# Two Helices on a YdhG-like Domain: A Minibinder, Variant by Variant

The target is a YdhG-like domain-containing protein from the Terrabacteria group; the chain shown may be one domain of it. The binder is an 86-residue helical minibinder.

Target sequence: MPAQKKLSTVDEYIQSFPKEVQNALGKIRRTLHKAVPGAVETISYGIPCLKVDSRYLVYFAGWKNHISLYPIPSGTPAYRKKIADYVAGKGTLKFPLTESIPLDIVEDTVKLLLKDKKGALY

Starting design: SEKEKKKIIRSIMRFFKKVLKNVGKDKDPEFQRYFKEAENSDNKKAFEYLKELRGDIPESLKDKLSNKTQDRLTGIEAFLDKILNQ

Here is the predicted structure of the unmutated complex.
Amino acid sequence: MPAQKKLSTVDEYIQSFPKEVQNALGKIRRTLHKAVPGAVETISYGIPCLKVDSRYLVYFAGWKNHISLYPIPSGTPAYRKKIADYVAGKGTLKFPLTESIPLDIVEDTVKLLLKDKKGALY
Amino acid sequence: SEKEKKKIIRSIMRFFKKVLKNVGKDKDPEFQRYFKEAENSDNKKAFEYLKELRGDIPESLKDKLSNKTQDRLTGIEAFLDKILNQ
């Protein structure tokens, strides 16, 4: 992008990837919006992020061979067991493109992140 | 670029030290070890230690932090992954 050098929207971000990555990012994006009605999109640190109530809730990123989701919320032992194969370090979920993306985990994750943000009100 | 990365590392370390102090964890030996290891390492390894440190900050402690600080912690997680995967 000669005059624009930056990817300013999530659409532009997604379009910068090969089709396989675009499809995976689209599945993540749709699942996140379904789980958090009223969320708005932004680009922060060059990465798509969903905001709710002016708070930064969840980031997702595309890579050559995987999708990342950040951060990892607090969760029950059952949730921790469910995500164990996707944990990269302690704050990143990594979903290989060689497998179906576990959209139930994506949904659980963002709902827990929302609970963590709202936990300060409880 | 390596000089700029060193500045970023030091900035993140200062921020993490402030966060840990605000939640009463600044003297925790595990966090102190992360800071020591990051200071004694090249830039790539330092970012790795900071990513580990970020992951060890319990989500339950975020209630003691301002919304701005909490949101910066979330963004730093994504940033550290981005820079370590490039």
């Amino acid at each position: 992008m000669p005059a624009q050098k930056k990817l300013s929207t999530v659409d532009e971000y997604i379009q910068s990837f090969p089709k396989e990555v675009q499809n995976a990012l689209g599945k993540i994006r749709r699942t996140l919006h379904k789980a958090v009605p009223g969320a708005v999109e932004t680009i922060s640190y060059g990465i798509p992020c969903l905001k709710v109530d002016s708070r930064y809730l969840v980031y997702f990123a595309g890579w050559k061979n995987h999708i990342s989701l950040y951060p990892i919320p607090s969760g029950t032992p059952a949730y921790r067991k469910k995500i164990a194969d996707y944990v990269a370090g302690k704050g990143t979920l990594k979903f290989p493109l060689t497998e179906s993306i576990p959209l139930d985990i994506v949904e659980d994750t963002v709902k827990l992140l929302l609970k963590d943000k709202k936990g300060a009100l409880y | 670029s390596e000089k700029e990365k060193k500045k970023i590392i030091r900035s993140i370390m200062r921020f993490f030290k402030k966060v840990l102090k605000n939640v009463g964890k600044d003297k925790d030996p595990e966090f102190q070890r992360y800071f020591k290891e990051a200071e004694n390492s090249d830039n790539k390894k330092a970012f790795e230690y900071l990513k580990e440190l970020r992951g060890d900050i319990p989500e339950s402690l975020k209630d003691k932090l301002s919304n701005k600080t909490q949101d910066r912690l979330t963004g730093i997680e994504a940033f550290l992954d981005k820079i370590l995967n490039q």

Structures and outcomes alike are computed, not measured: a prediction model's view of the interface, with no assay behind it, settles each comparison.

The starting design meets the target with its third and fourth helices. On helix 3, binder Glu52 and Asp56 form salt bridges with target Lys90, and binder Lys51 hydrogen-bonds to target Thr92. On helix 4, binder Asp71 forms salt bridges with target Arg55 and Lys117, while Ala78 lies against target Tyr59 and Tyr70. Near the end of that helix, binder Lys82 and Asn85 pack against target Trp63. One awkward spot is binder Glu59, close to target Asp116, which has the same charge.

Each variant is built from the reference, the best design so far. It becomes the new reference only if it ranks better; otherwise its substitutions are dropped.

## 1. Asn85Ser

Binder Asn85, near the end of helix 4, packs against target Trp63. The substitution puts a smaller polar side chain there.

The variant ranks worse than the reference. The model offers no reliable placement for Ser85, so the contacts cannot explain the loss.

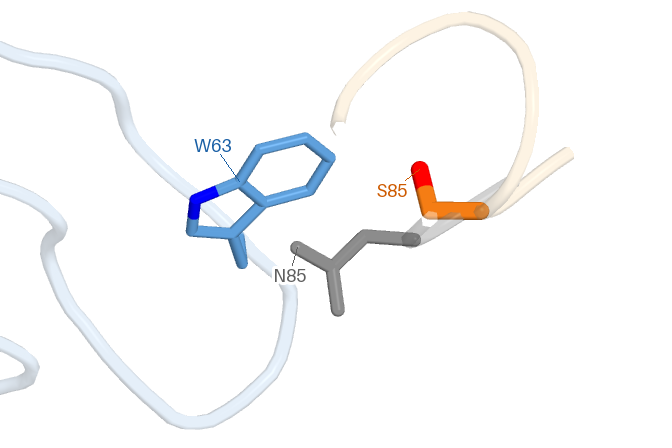
Asn85Ser beside target Trp63, with the old side chain in gray, the new one in orange and the target's residue in blue. Here and below, any dashes link polar atoms that lie close in one sampled model; some don't hold up in repeat predictions, and the text doesn't count them.

## 2. Asn67Tyr

Binder Asn67, at the start of helix 4, hydrogen-bonds to target Arg55 and packs against it. Tyrosine is larger and aromatic.

There is no real change in predicted rank. Tyr67 packs on target Arg55 and Leu121, but the hydrogen bond is gone. Added surface and a lost polar contact may roughly cancel.

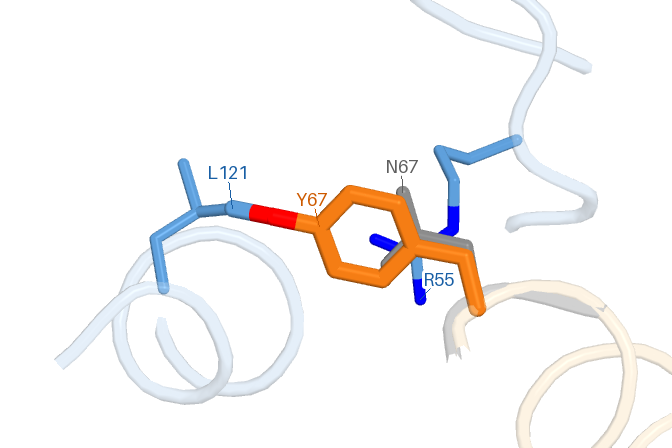
Asn67Tyr with target Arg55 and Leu121.

## 3. Lys44Arg and Ala78Ile

Binder Lys44, on helix 3, has no lasting contact with the target. Ala78, in the middle of helix 4, packs on target Tyr59 and Tyr70.

This variant scores above the reference, and both substitutions carry forward. Arg44 still touches nothing steadily, whereas Ile78 reaches target Tyr45, Ile47, Tyr59 and Tyr70. The binder also shifts: Asp71 gains hydrogen bonds to target Tyr45 and Tyr59, while Lys51, Glu52 and Asn67 lose polar contacts. The larger nonpolar side chain probably suits this mostly aromatic patch, though the two substitutions were not separated.

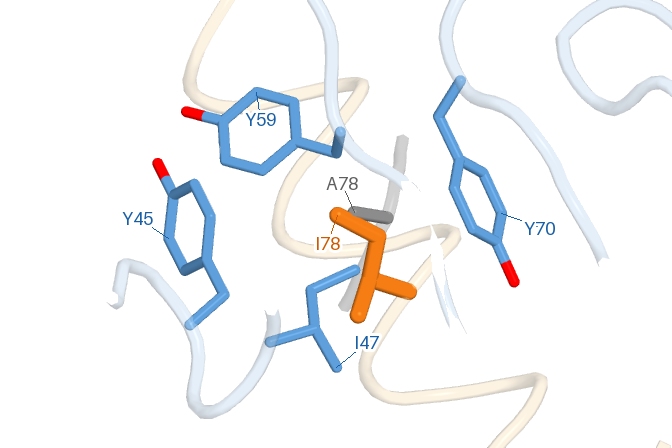
Ala78Ile with target Tyr45, Ile47, Tyr59 and Tyr70.

## 4. Gly55Ala, Asp71Gly and Gln86Asn

Three binder residues change. The backbone of Gly55, on helix 3, hydrogen-bonds to target Lys90, and that of Gln86, in the end loop, to target His66. Asp71, on helix 4, hydrogen-bonds to target Tyr45 through its backbone and to Tyr45 and Tyr59 through its side chain, and packs on Tyr56.

The predicted loss is large, and none of the three new residues is placed dependably. Glycine cannot replace aspartate's side-chain hydrogen bonds, which may contribute, but the variant cannot say which substitution matters most.

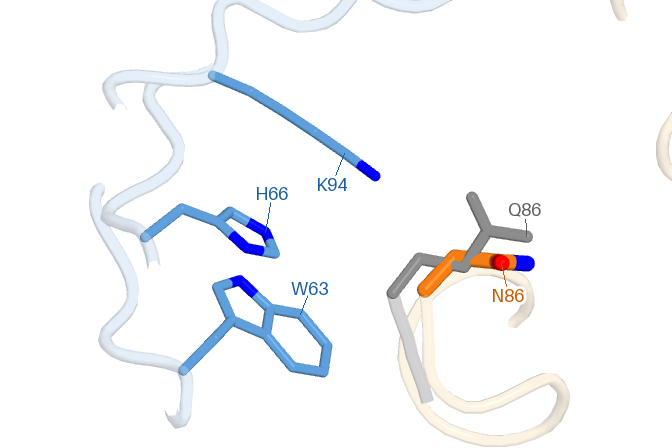
Gln86Asn with target Trp63, His66 and Lys94.

## 5. Lys36Arg, Asn67Tyr and Asn85Ser

Binder Lys36, on helix 2, makes no steady target contact. In the shifted pose, Asn67 only grazes target Arg55 and Ala120, and Asn85 does little more against Trp63.

The predicted effect is positive, so all three substitutions join the reference. Tyr67 now packs on target Arg55, Tyr56 and Lys117, its side chain hydrogen-bonds to the backbone of Tyr56, and its backbone pairs with that of Leu121. Ser85 packs on Trp63; Arg36 remains without a steady contact. Tyrosine's size and polar hydroxyl plausibly suit this mixed surface. Still, Asn67Tyr was neutral alone and Asn85Ser unfavorable alone, both in the starting design, so the gain belongs to the combination.

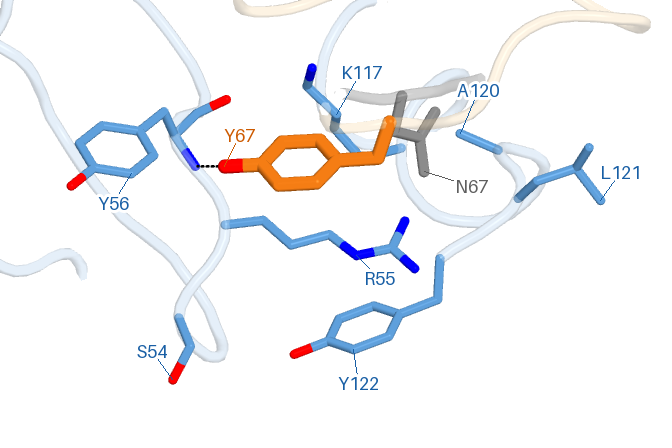
Asn67Tyr with target Arg55, Tyr56, Lys117 and Leu121 among the residues drawn.

## 6. Glu59Asp and Ile78Val

Binder Glu59, on helix 3, lightly touches target Ile72, Pro73 and Ser74. Ile78 packs on target Tyr45, Ile47, Tyr59 and Tyr70. Both substitutions shorten a side chain while keeping its character.

The variant scores below the reference. Asp59 forms a salt bridge with target Arg80, but Val78 no longer packs on Tyr59, and binder Glu77 loses a hydrogen bond to the backbone of Gly91. Valine's smaller surface is a likely contributor, though the pair was tested only together.

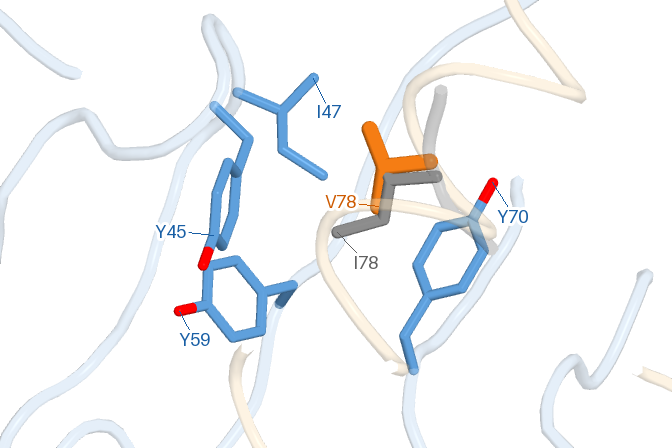
Ile78Val with target Tyr45, Ile47, Tyr59 and Tyr70.

## 7. Leu65Phe and Asp71Ala

Binder Leu65, in the loop between helices 3 and 4, has no steady target contact. Asp71 keeps its hydrogen bonds to target Tyr45 and Tyr59 and its packing on Tyr56.

This one ranks far worse, and neither new residue has a trustworthy position. Alanine, like glycine before it, lacks the polar group that reaches the tyrosines. That may explain part of the loss, but Leu65Phe cannot be excluded.

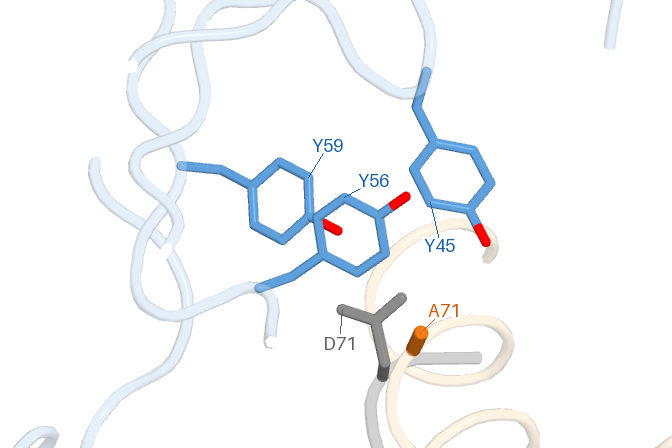
Asp71Ala with target Tyr45, Tyr56 and Tyr59.

## 8. Glu59Ala

Here binder Glu59 changes alone. Its contacts with target Ile72, Pro73 and Ser74 are slight, and alanine removes both its charge and most of its length.

The score is essentially level with the reference. Ala59 makes no steady contact, which suggests that glutamate was contributing little in this pose.

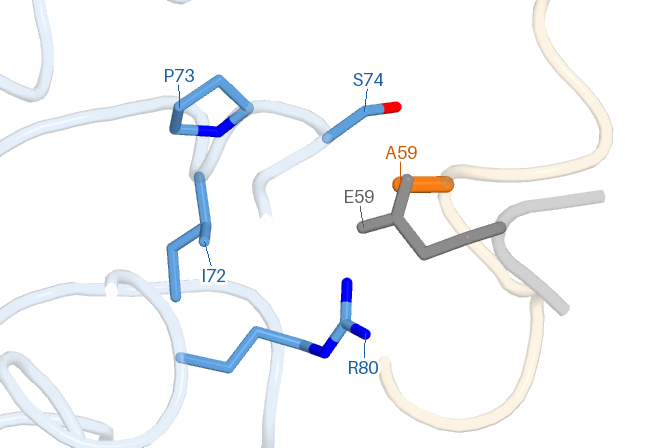
Glu59Ala with target Ile72, Pro73, Ser74 and Arg80.

## 9. Tyr67Arg, Asp71Phe and Thr74Val

All three binder positions lie on helix 4. Tyr67 packs on target Arg55, Tyr56 and Lys117 and hydrogen-bonds with the backbone of Tyr56 and Leu121. Asp71 hydrogen-bonds to Tyr45 and Tyr59, and Thr74 packs on Tyr59 and Pro71.

A large predicted loss follows, with no dependable placement for the new side chains. Arg67 would bring positive charge towards target Arg55 and Lys117, a plausible source of repulsion, but the three effects cannot be divided.

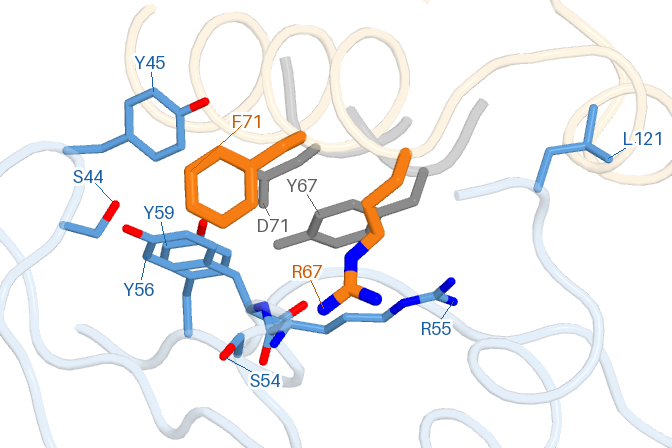
Tyr67Arg and Asp71Phe, with the variant laid onto the earlier design's pose, near target Arg55, Tyr45, Tyr56 and Tyr59.

## 10. Glu59Asn

Binder Glu59 is replaced alone again, this time by a neutral, polar residue. The old side chain has only light contact with target Ile72, Pro73 and Ser74.

Rank hardly moves. Asn59 touches the same three residues just as lightly, consistent with a position where charge matters little in this pose.

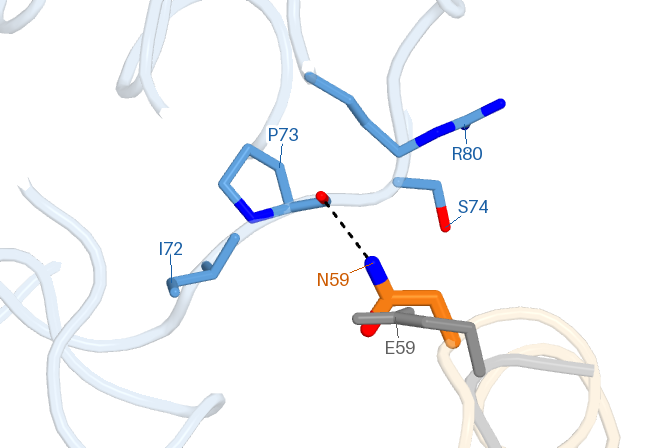
Glu59Asn with target Ile72, Pro73, Ser74 and Arg80.

## 11. Pro58Tyr

Binder Pro58, on helix 3, has no steady contact with the target. The substitution introduces a large aromatic side chain.

The variant ranks better, and Tyr58 enters the reference. It packs on target Pro71, even as binder Glu77 loses hydrogen bonds to the backbone of Gly91 and Thr92. New nonpolar contact from the aromatic ring is the likely benefit, and here a single substitution accounts for the predicted gain.

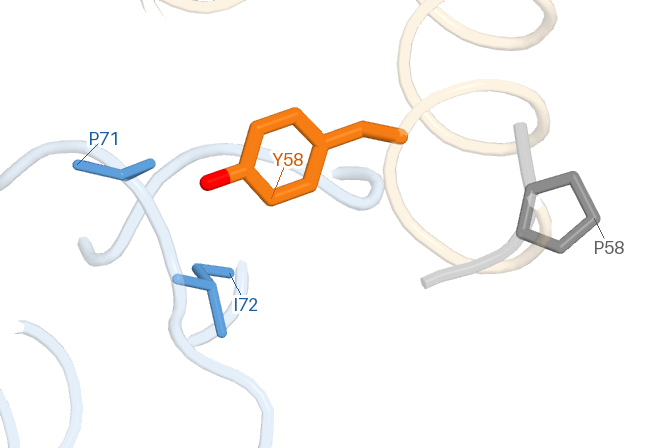
Pro58Tyr with target Pro71 and Ile72, the old binder laid onto the new pose.

## 12. Arg54Glu

Binder Arg54, on helix 3, lies loosely near target Lys90 and Gly91. The substitution reverses its charge.

The result is about even. Glu54 makes no steady contact. Elsewhere, binder Tyr58 and Lys62 gain hydrogen bonds to the backbone of target Ile72, while Asp81 loses one to Thr92. These small exchanges may balance.

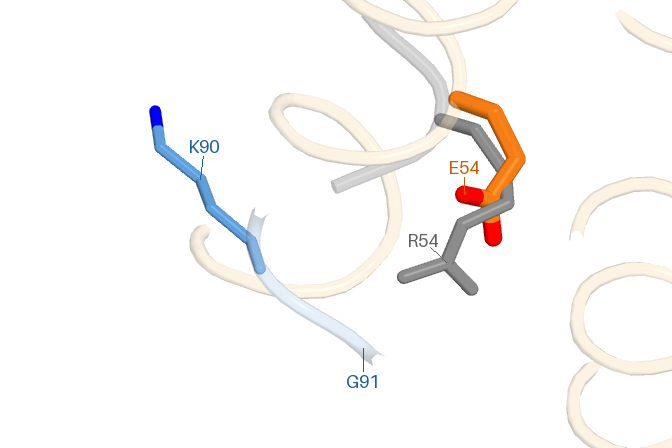
Arg54Glu with target Lys90 and Gly91.

## 13. Ile78Gln

Binder Ile78 packs on target Tyr45, Ile47, Tyr59 and Tyr70. Glutamine is of similar length but ends in a polar amide.

Alone, this substitution brings a large predicted loss, and the model cannot place Gln78 with confidence. A polar side chain is probably a poor match for this largely nonpolar contact.

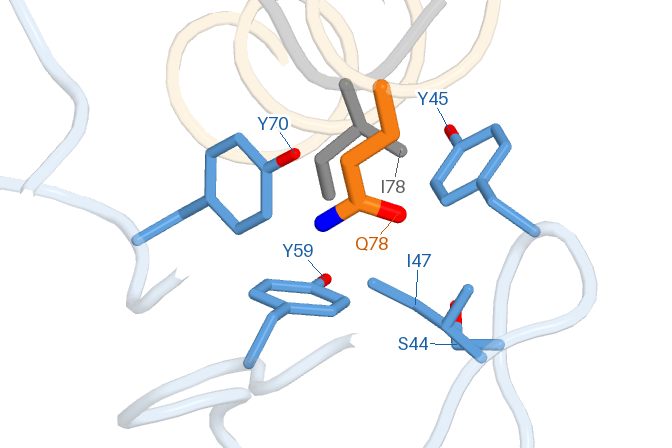
Ile78Gln with target Tyr45, Ile47, Tyr59 and Tyr70 among the residues drawn.

## 14. Tyr58Met, Tyr67Glu and Asp71Tyr

Binder Tyr58 packs on target Pro71. Tyr67 packs on Arg55 and Lys117 and hydrogen-bonds to the backbone of Tyr56. Asp71 hydrogen-bonds to Tyr45 and Tyr59 and packs on Tyr56.

The variant falls far below the reference. Met58 loses steady contact, Glu67 forms a salt bridge with target Arg55, and Tyr71 packs on Tyr45 and Tyr56 without Asp71's hydrogen bonds. One new charge pair evidently does not offset the combined changes, whose separate costs are unknown.

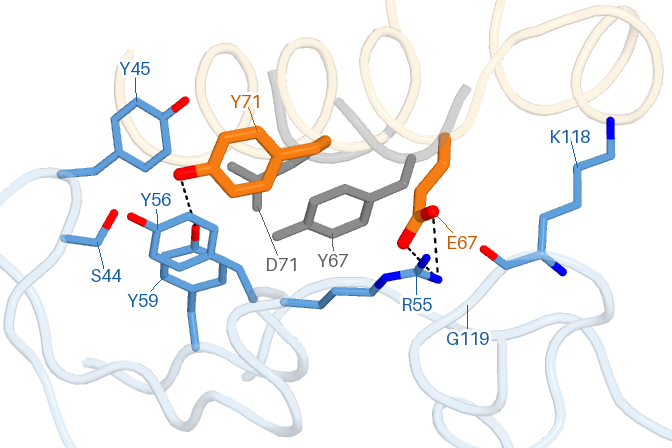
Asp71Tyr and Tyr67Glu with target Tyr45, Arg55, Tyr56 and Tyr59 among the residues drawn.

## 15. Lys82Phe

Binder Lys82, late in helix 4, hydrogen-bonds through its side chain to the backbone of target Tyr45. Phenylalanine cannot do this, but it offers an aromatic ring.

Predicted rank is nearly unchanged. Phe82 meets target Trp63 only lightly. The lost hydrogen bond therefore seems to carry little weight in this setting.

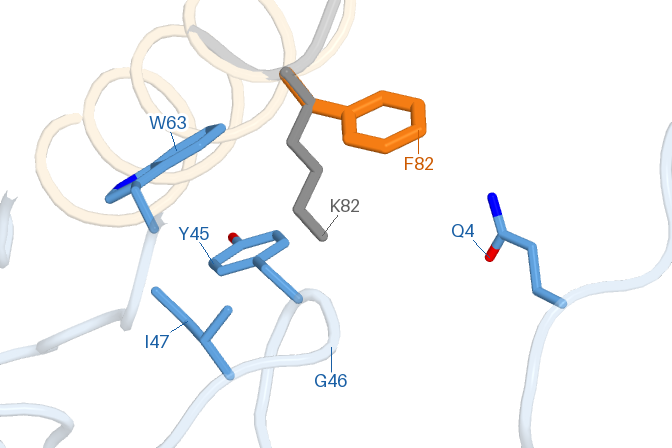
Lys82Phe with target Tyr45, Gly46, Ile47 and Trp63 among the residues drawn.

## 16. Glu59Asn and Asp81Ser

In the current pose, binder Glu59 sits lightly by target Lys90. Asp81, on helix 4, packs on target Trp63 and Tyr70 and hydrogen-bonds to Tyr70 and Thr92.

The pair earns a predicted gain and becomes part of the reference. Asn59's side chain hydrogen-bonds to the backbone of Lys90, and binder Glu52 regains its salt bridge with Lys90. Ser81 keeps only the Trp63 packing. The new polar contacts around Lys90 may outweigh those lost at position 81, but the two substitutions remain unseparated.

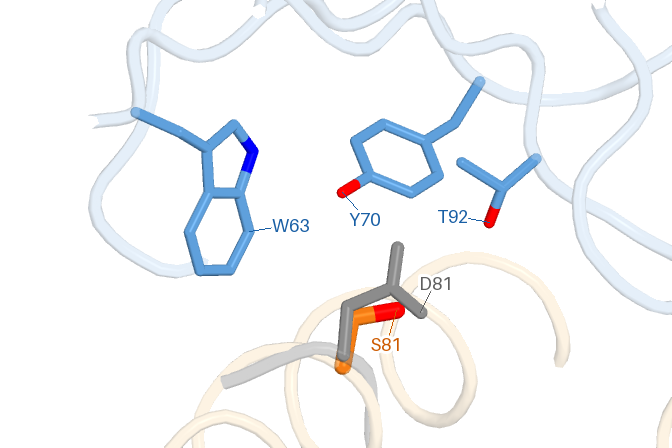
Asp81Ser with target Trp63, Tyr70 and Thr92.

## 17. Lys51Phe and Asp63Ser

Both binder residues are on helix 3 and make only slight contacts: Lys51 with target Ala88 and Thr92, Asp63 with Leu121.

The predicted effect is strongly negative. Phe51 packs on target Gly89, Ser63 still brushes Leu121, and binder Glu52 loses its packing on Lys90. These modest changes do not explain so large a drop.

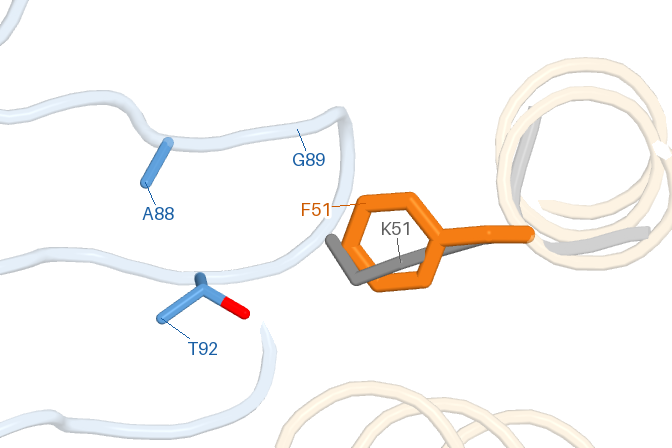
Lys51Phe with target Ala88, Gly89 and Thr92.

## The final design

The best design is the reference set by Glu59Asn and Asp81Ser. It also carries Lys36Arg, Lys44Arg, Pro58Tyr, Asn67Tyr, Ala78Ile and Asn85Ser, and its predicted rank is far better than that of the starting design.

Final design: SEKEKKKIIRSIMRFFKKVLKNVGKDKDPEFQRYFREAENSDNRKAFEYLKELRGDIYNSLKDKLSYKTQDRLTGIEIFLSKILSQ

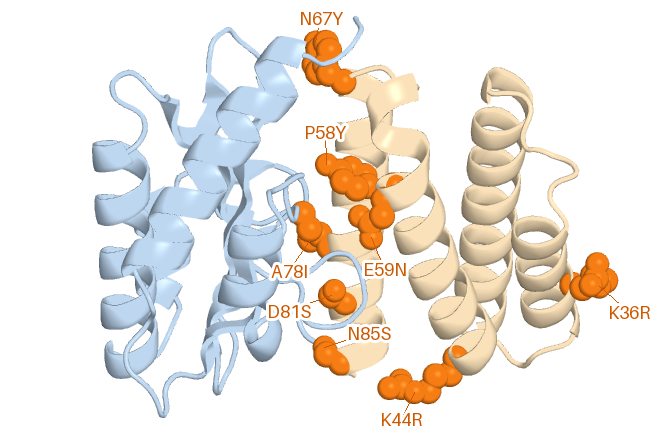
The whole final complex, with the target in pale blue, the binder in pale orange and the side chains that differ from the start as orange spheres.

## What this target wants from a binder

The predictions favor a nonpolar side chain at binder position 78, facing target Tyr45, Ile47, Tyr59 and Tyr70. Isoleucine is the best tried; glutamine is clearly unfavorable, and valine appeared in a weaker pair.

Position 71 favors aspartate, which reaches target Tyr45 and Tyr59. Glycine, alanine, phenylalanine and tyrosine all accompanied large losses, though always beside other changes.

Tyrosine at 58 has the clearest support, packing on target Pro71. Tyrosine at 67 suits the Arg55 region within a favorable combination; arginine and glutamate there appeared only in poor ones.

Near target Lys90, acidic Glu52 and Asp56 make sensible charge pairs, although neither was varied. Asparagine at 59 fits there too, but its benefit was seen only alongside Ser81. By Trp63, serine at 81 and 85 works in the final context, yet Ser85 alone was unfavorable at the start.

Positions 54 and 82 tolerated the single changes tried. The main things to avoid are a polar side chain at 78 and the loss of Asp71; phenylalanine at 51 also deserves caution, since its only test was a poor pair.